User: The target is an RNA-binding S4 domain-containing protein from Bacillota, possibly just one domain of it, and the binder is an antibody Fv.

Target: MKKVKIHTPFIKLNQLLKWTNAAESGAAANHMIAEGRVKVNGQPELRKGRKIYPGDTVEVDQAESFLVE

Starting design: VH: EVQLVESGGGLVQPDGSLRLSCAVSGYTVSEENVINWIRQTPGKGLEWVASVDDDGETYYNPSVKGRITISRDGSKNTFYLQMNSLRAEDTAVYYCAKTEDIEGLEWFGVWGQGTLVTVSS VL: DIQLTQSPSSLSASVGDRVTITCRASKSISYSGRNFLNWYQQKPGRAPKLLIYAASTLQSGVPSRFSGSGSGTHFTLTISSLQPEDFATYYCQQSLDEVPTFGQGTKVEIK

Computed backbone of the complex, before any changes:
């Protein structure tokens, strides 16, 4: 599990995926989320604008996991 | 001081289209702007419709997905709500509103006066 | 979506009365010690105006007779001594989720 420090009170899910390079672009992040490849706190998330706060966990393709801090 | 003015409301037939405008003044495009459309009906109250954030990314209430598009012009002083395939339940006063925040605690801090959209049967 | 249910839907009260309005969320809107609940006042023919953010923090310029409290799924707005200008409809609104949602409103009428 990778730890990711954000410098804002939250980050939107699509922005997090772009910023961590889990997606190569905003469009790729949006497609990845819409395809059901992303979980937040263990639950599938289809909303690209889901707010991610410190303490949330994000998982991509059941492989790469981030703990946001 | 930021001010928002809506326009473009009116009477439209079912399955018709209408474009609403939100003119923003007292603000520069270099400042962060999250602009929202929020509608109000006597029966359903206040309902958030769509937003566009400072990066130009758009977000929609699932209830309007596929029929409504939010956009902004190149100067970023005018925001639009394109509404297609209109239904009676889209009859409402439409407000544009600016998101404000303190440390991620967000609210709608600046509102226009609203523009009425009536979808006649 | 996080649903907000206000009670009562309407009330009539006299000038000077203490008025309490409740807002119940379908899921907790408290996170990391913060409450993502706002209160708005709306007078007829006007847009809503923010009164309180973070459940209990008064917006600048809002009279001190307004107060808010609560956490989790239960929140209250209190007007300690109702004034004639407080005749309005009051809305709670959550800002935790991507889709912000509003309560159905509480209409306060002066008896």
């Amino acid at each position: 599990m990778k730890k990711v420090k954000i410098h804002t009170p939250f980050i939107k899910l699509n922005q997090l995926l772009k910023w961590t390079n889990a997606a190569e672009s905003g469009a790729a992040a949006n497609h990845m989320i819409a395809e059901g490849r992303v979980k937040v706190n263990g639950q599938p998330e289809l909303r690209k604008g889901r707010k991610i706060y410190p303490g949330d966990t994000v998982e991509v393709d059941q492989a790469e996991s981030f703990l946001v801090e | 001081e930021v001010q928002l003015v809506e326009s473009g409301g009116g009477l439209v037939q079912p399955d018709g289209s209408l474009r609403l405008s939100c003119a923003v003044s007292g603000y520069t495009v270099s400042e962060e702007n999250v602009i929202n459309w929020i509608r109000q009906t006597p029966g359903k109250g206040l309902e958030w419709v769509a937003s566009v954030d400072d990066d130009g990314e758009t977000y929609y209430n699932p209830s309007v997905k596929g029929r409504i598009t939010i956009s902004r012009d190149g100067s970023k002083n005018t925001f639009y709500l394109q509404m297609n395939s209109l239904r009676a339940e889209d009859t409402a006063v439409y407000y544009c509103a600016k998101t404000e925040d303190i440390e991620g605690l967000e609210w709608f801090g600046v509102w226009g006066q609203g523009t009425l959209v009536t979808v006649s049967s | 979506d996080i649903q907000l249910t206000q009670s009562p839907s309407s009330l009539s009260a006299s000038v000077g009365d203490r008025v309490t309005i409740t807002c119940r969320a379908s899921k907790s809107i408290s996170y990391s010690g913060r409450n993502f609940l706002n209160w708005y006042q709306q007078k007829p023919g006007r847009a809503p105006k923010l009164l309180i953010y973070a459940a209990s923090t008064l917006q600048s310029g809002v009279p001190s007779r307004f107060s808010g409290s609560g956490s989790g799924t239960h929140f209250t707005l209190t007007i300690s001594s109702l004034q004639p200008e407080d005749f309005a409809t009051y809305y709670c609104q959550q800002s935790l989720d991507e889709v912000p949602t509003f309560g159905q409103g509480t209409k306060v009428e002066i008896k």

What is the site like?

Model: It is mostly loops, offering aromatic F10 and Y53 and basic K12, R47, K48 and K51, with N30 on a helix. The binder meets it through CDR-H2, H3, L1 and L3. Numbering runs sequentially along each chain. Every structure and outcome here is computed, with no laboratory measurement behind it. Each candidate is compared with the template, the best design so far.

User: What does light E to S at position 98 do?

Model: There is no appreciable predicted change, so the template stays. In CDR-L3, the glutamate rests against target G49, whereas serine hydrogen-bonds to target R47. One contact may compensate for the other.

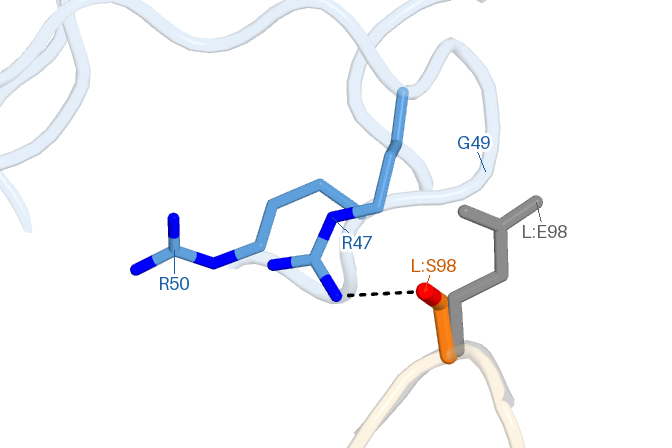
Light E to S at position 98 near target R47, G49 and R50, with the old side chain gray, the new one orange and target residues blue. In every panel, a dashed line is a polar contact in that particular model; some don't hold up in repeat predictions, and the text doesn't count them.

User: And heavy D to I at position 53 with light L to F at position 96?

Model: The pair is a predicted loss and is dropped. In the template, heavy D53 in CDR-H2 forms a salt bridge with target K12, and light L96 in CDR-L3 lies against target Y53. Isoleucine cannot supply that charge and phenylalanine adds bulk, but the candidate cannot be placed reliably, and either edit could be responsible.

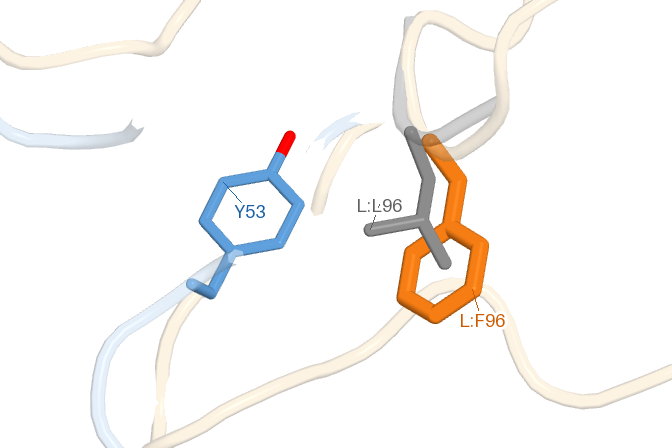
Light L to F at position 96 near target Y53, overlaid on the template's pose.

User: How about heavy Y to H at position 59 with light Y to R at position 31?

Model: A predicted loss follows, and neither edit is kept. Heavy Y59 in CDR-H2 covers target K12, K48 and G49. Light Y31 in CDR-L1 touches target Y53 and hydrogen-bonds to D56 and the P54 backbone. Replacing both tyrosines may remove useful surface, though the resulting arrangement is too uncertain to tell.

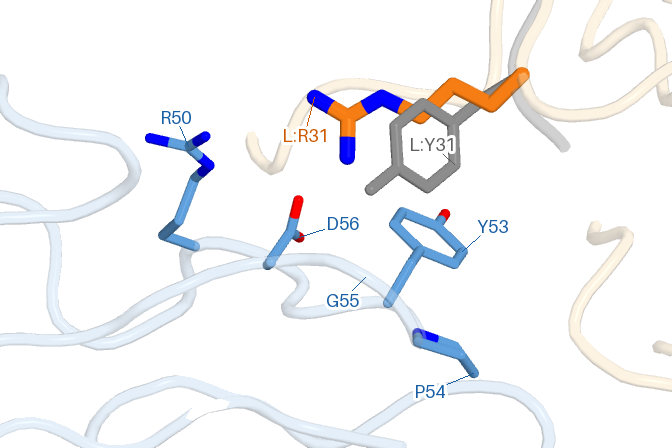
Light Y to R at position 31 near target R50, Y53, P54 and D56, overlaid on the template's pose.

User: What about light S to Y at position 95?

Model: The prediction is level, and the template stands. This CDR-L3 residue keeps its backbone hydrogen bond to target K51, which plausibly explains why such a different side chain is tolerated. Light R34 also reaches target P9, without evident benefit.

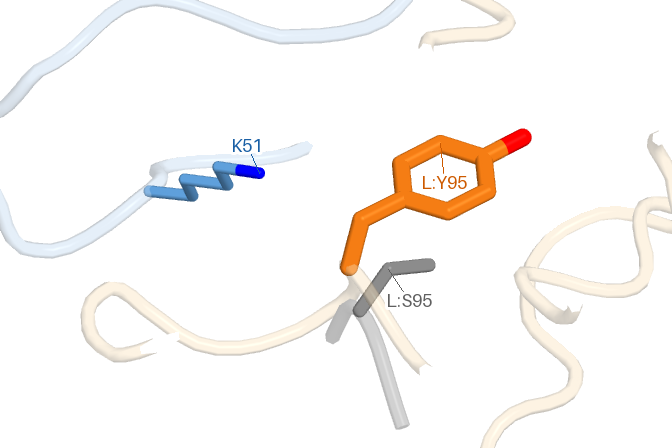
Light S to Y at position 95 beside target K51.

User: And light F to I at position 36?

Model: It brings neither a predicted gain nor a loss, so phenylalanine stays. The CDR-L1 ring sits against target Y53, which isoleucine only grazes. Light Y31 meanwhile gains contact with target P54 and loses its bond to D56. Close contact from position 36 seems dispensable.

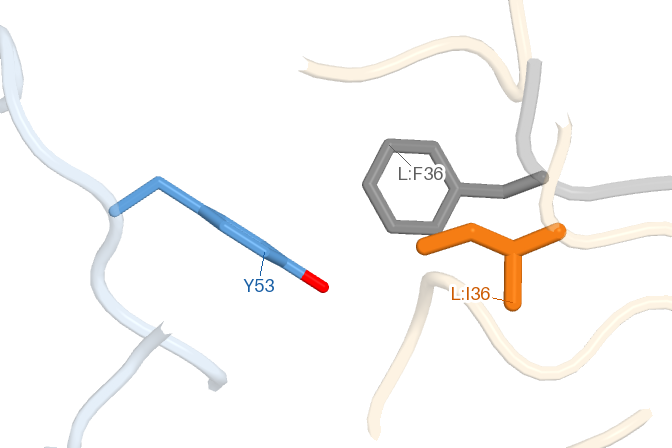
Light F to I at position 36 beside target Y53.

User: What happens with heavy D to N at position 53 and heavy G to R at position 104?

Model: Together they give a predicted loss and are set aside. Asparagine lacks the charge for the salt bridge to target K12. Arginine replaces a CDR-H3 glycine that skims target P9 and F10, adding positive charge near a basic site. Either could hurt, but no dependable binding geometry emerges.

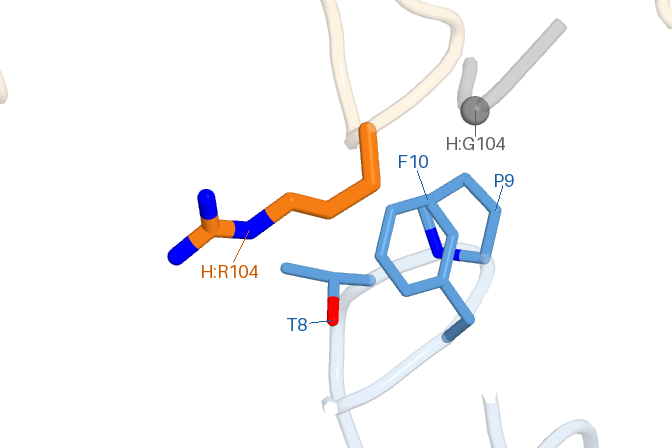
Heavy G to R at position 104 near target T8, P9 and F10.

User: And heavy D to A at position 53 with light F to Y at position 36?

Model: This candidate is a predicted loss, leaving the template unchanged. Alanine removes the acid facing target K12, while tyrosine adds a hydroxyl to the ring beside target Y53. The new contacts are uncertain. All three candidates replacing heavy D53 lose, which suggests its charge matters, although each carries a second edit.

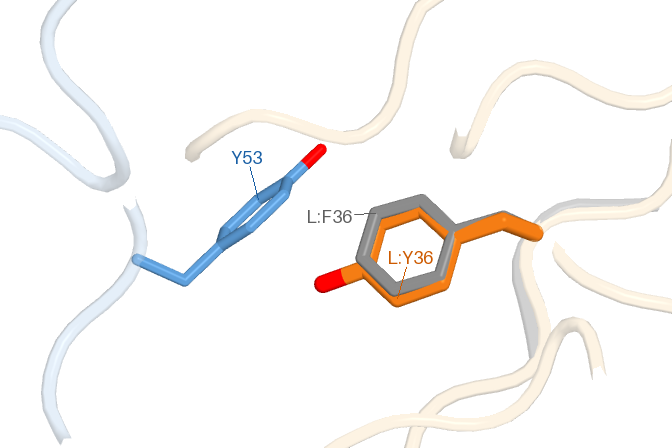
Light F to Y at position 36 near target Y53, overlaid on the template's pose.

User: What does light E to R at position 98 do?

Model: It causes a predicted loss and is discarded. The glutamate touches target G49, amid basic R47, K48, R50 and K51. Arginine's placement is unresolved, but since neutral serine is tolerated, repulsion is a likelier cause than the missing acid.

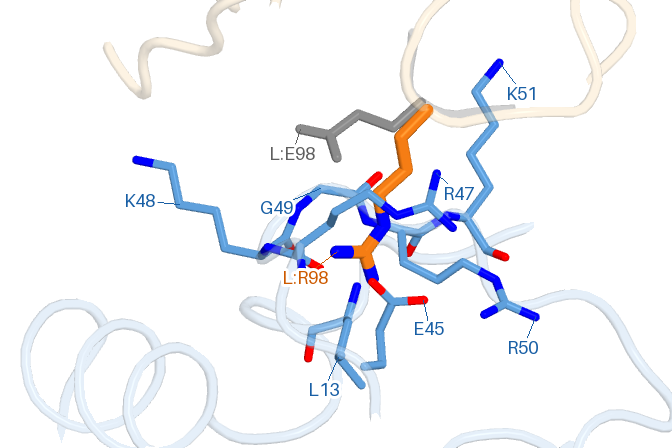
Light E to R at position 98 near target R47 through K51, overlaid on the template's pose.

User: How about heavy T to L at position 58 with light L to E at position 96?

Model: The result is a large predicted gain, and this becomes the template. Heavy 58 in CDR-H2 keeps its backbone bond to target K48. Light 96 trades nonpolar contact with target Y53 for a hydrogen bond to it, plus a backbone bond to K51. Glutamate plausibly suits these basic surroundings, though the edits are not separated.

The wider interface shifts too. Heavy D55 bonds to target Q15, light R34 meets P9, and light F36 meets F10. Heavy Y59 leaves target K12, and heavy E106 loses F10 and its salt bridge to K51.

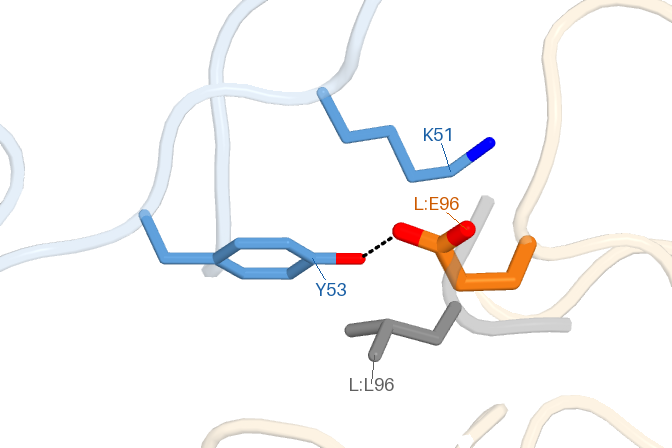
Light L to E at position 96 beside target K51 and Y53.

User: And heavy G to Q at position 104?

Model: This edit earns a predicted gain and joins the template. Glycine only brushes target F10, whereas glutamine lies along P9 and F10 and hydrogen-bonds to the F10 backbone. It appears to fill unused space and satisfy a polar group without adding charge.

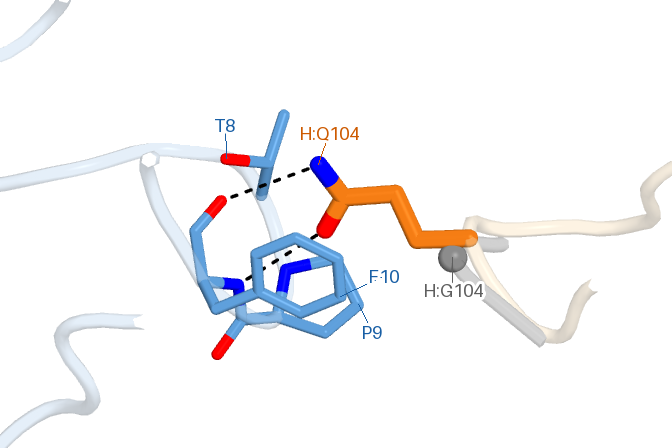
Heavy G to Q at position 104 near target T8, P9 and F10.

User: What about light Y to H at position 31?

Model: Histidine gives a predicted gain and is carried forward. Both rings rest against target Y53, the tyrosine's earlier hydrogen bonds being absent in this template. The smaller ring may fit better, but the contacts do not explain the gain.

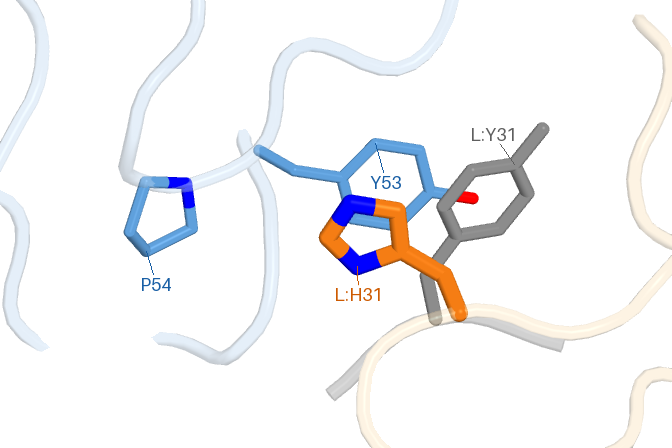
Light Y to H at position 31 beside target Y53 and P54.

User: And heavy L to Y at position 58?

Model: The prediction hardly moves, so leucine remains. The backbone bond to target K48 persists, although heavy D55 loses its bond to Q15. Position 58 seems to work through its main chain, hinting that light E96 matters more in the earlier paired gain.

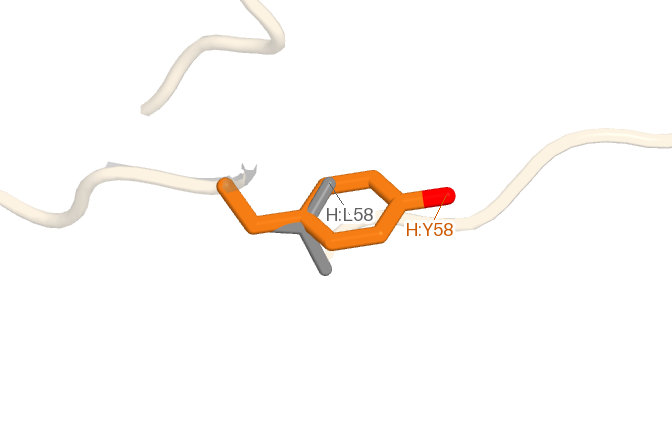
Heavy L to Y at position 58, with no target residue close enough to draw.

User: What does light E to D at position 98 do?

Model: It produces a large predicted loss, and the template keeps glutamate. In this template, E98 touches target R47 and G49 and hydrogen-bonds to the K48 and G49 backbone. Aspartate keeps the touch but loses those bonds, probably because it is shorter. Serine's tolerance applies to the starting design, where they are absent.

Elsewhere, the heavy D53 salt bridge to target K12 breaks, heavy Y59 trades G49 for a bond to N14, and light F36 moves from target Y53 to K51.

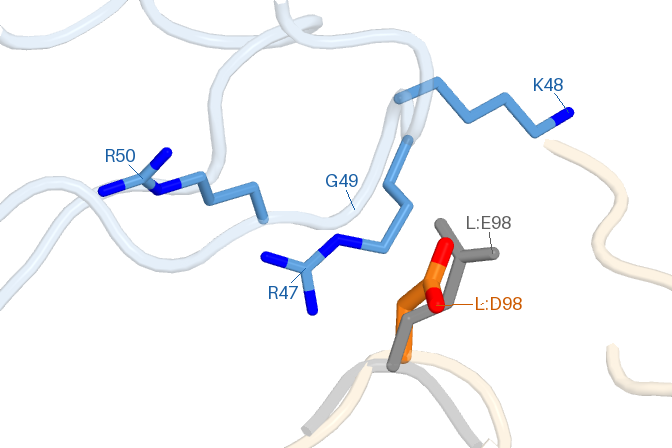
Light E to D at position 98 near target R47, K48, G49 and R50.

User: And light F to M at position 36?

Model: Predicted binding is essentially unchanged, and the edit is not adopted. Phenylalanine contacts target F10 and Y53, while methionine only skims them and K51. Heavy E106 regains its salt bridge to target K51 as light E96 loses its backbone bond there, perhaps an even exchange.

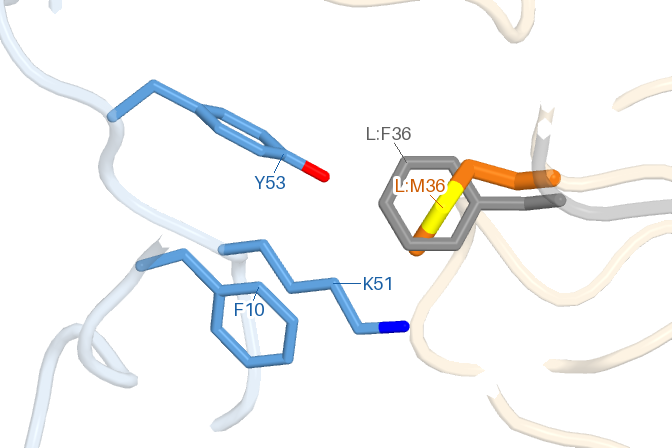
Light F to M at position 36 near target F10, K51 and Y53.

User: How about heavy E to D at position 57 with light E to L at position 96?

Model: That combination is a large predicted loss, so both glutamates stay. Heavy E57 in CDR-H2 hydrogen-bonds to target N30 and forms a salt bridge with K48, while the shorter aspartate scarcely reaches N14 and N30. Light L96 touches target Y53 and makes a backbone bond to it, but loses the bond to K51.

Light E98 also loses its bonds to the target backbone, and light F36 leaves F10. New contacts from heavy Y59 to K12, heavy E106 to K51 and light H31 to P54 apparently cannot compensate. Neither edit can be blamed alone.

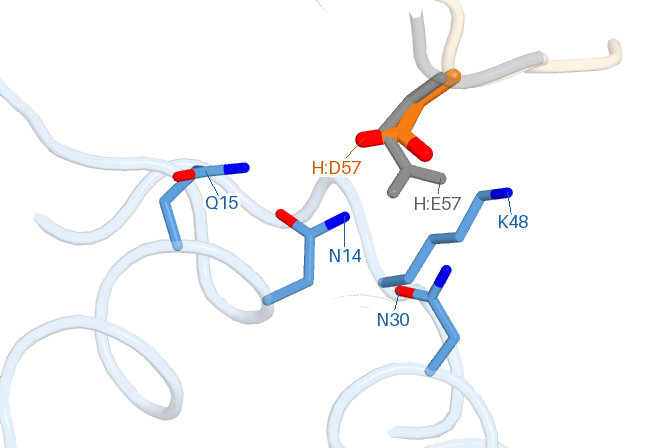
Heavy E to D at position 57 near target N14, Q15, N30 and K48.

User: And heavy E to Q at position 57 with heavy Q to G at position 104?

Model: A predicted loss results, and the template holds. Heavy Q57 hydrogen-bonds to target N30 and K48 but cannot form the salt bridge. Glycine gives up target P9 and the F10 backbone bond, while light F36 picks up K51. Undoing the gain at 104 could account for the loss, so the charge at 57 is not shown to be essential.

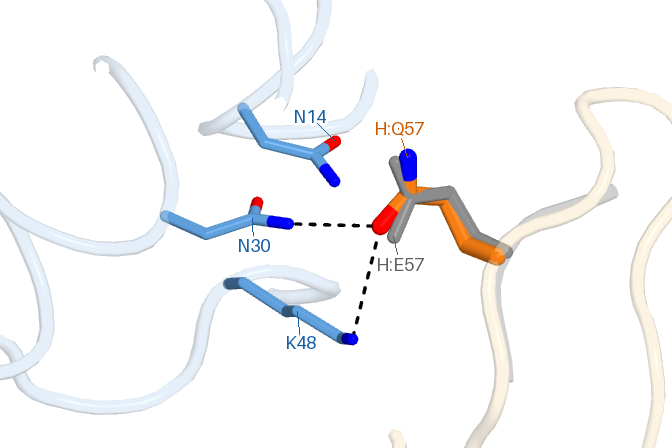
Heavy E to Q at position 57 near target N14, N30 and K48.

User: Which design is best overall?

Model: The one carrying heavy L58 and Q104 with light H31 and E96. It is a large predicted gain over the start, with a confidently modelled interface.

Final design: VH: EVQLVESGGGLVQPDGSLRLSCAVSGYTVSEENVINWIRQTPGKGLEWVASVDDDGELYYNPSVKGRITISRDGSKNTFYLQMNSLRAEDTAVYYCAKTEDIEQLEWFGVWGQGTLVTVSS VL: DIQLTQSPSSLSASVGDRVTITCRASKSISHSGRNFLNWYQQKPGRAPKLLIYAASTLQSGVPSRFSGSGSGTHFTLTISSLQPEDFATYYCQQSEDEVPTFGQGTKVEIK

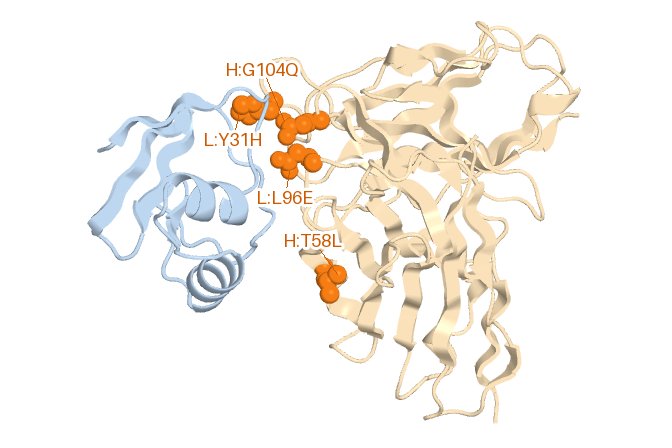
The final complex, with the target pale blue, the binder pale orange and side chains that differ from the start as orange spheres.

User: What does this target want from a binder?

Model: The predictions favor acidic side chains with enough reach around its basic loops. The clearest case is glutamate at light 98, which bonds to the target K48 and G49 backbone. Paired edits also support heavy D53 facing target K12, heavy E57 spanning N30 and K48, and light E96 beside K51 and Y53. Light D97 pairs with target R47, though its importance is untested.

Around the target's rings, they favor glutamine at heavy 104 against P9 and F10, and histidine at light 31 against Y53. Heavy 58 and light 95 bond through their backbones and tolerate tyrosine, while light 36 accepts other hydrophobic side chains.

They disfavor arginine or aspartate at light 98 and, less certainly, removing the acid at heavy 53 or shortening heavy 57.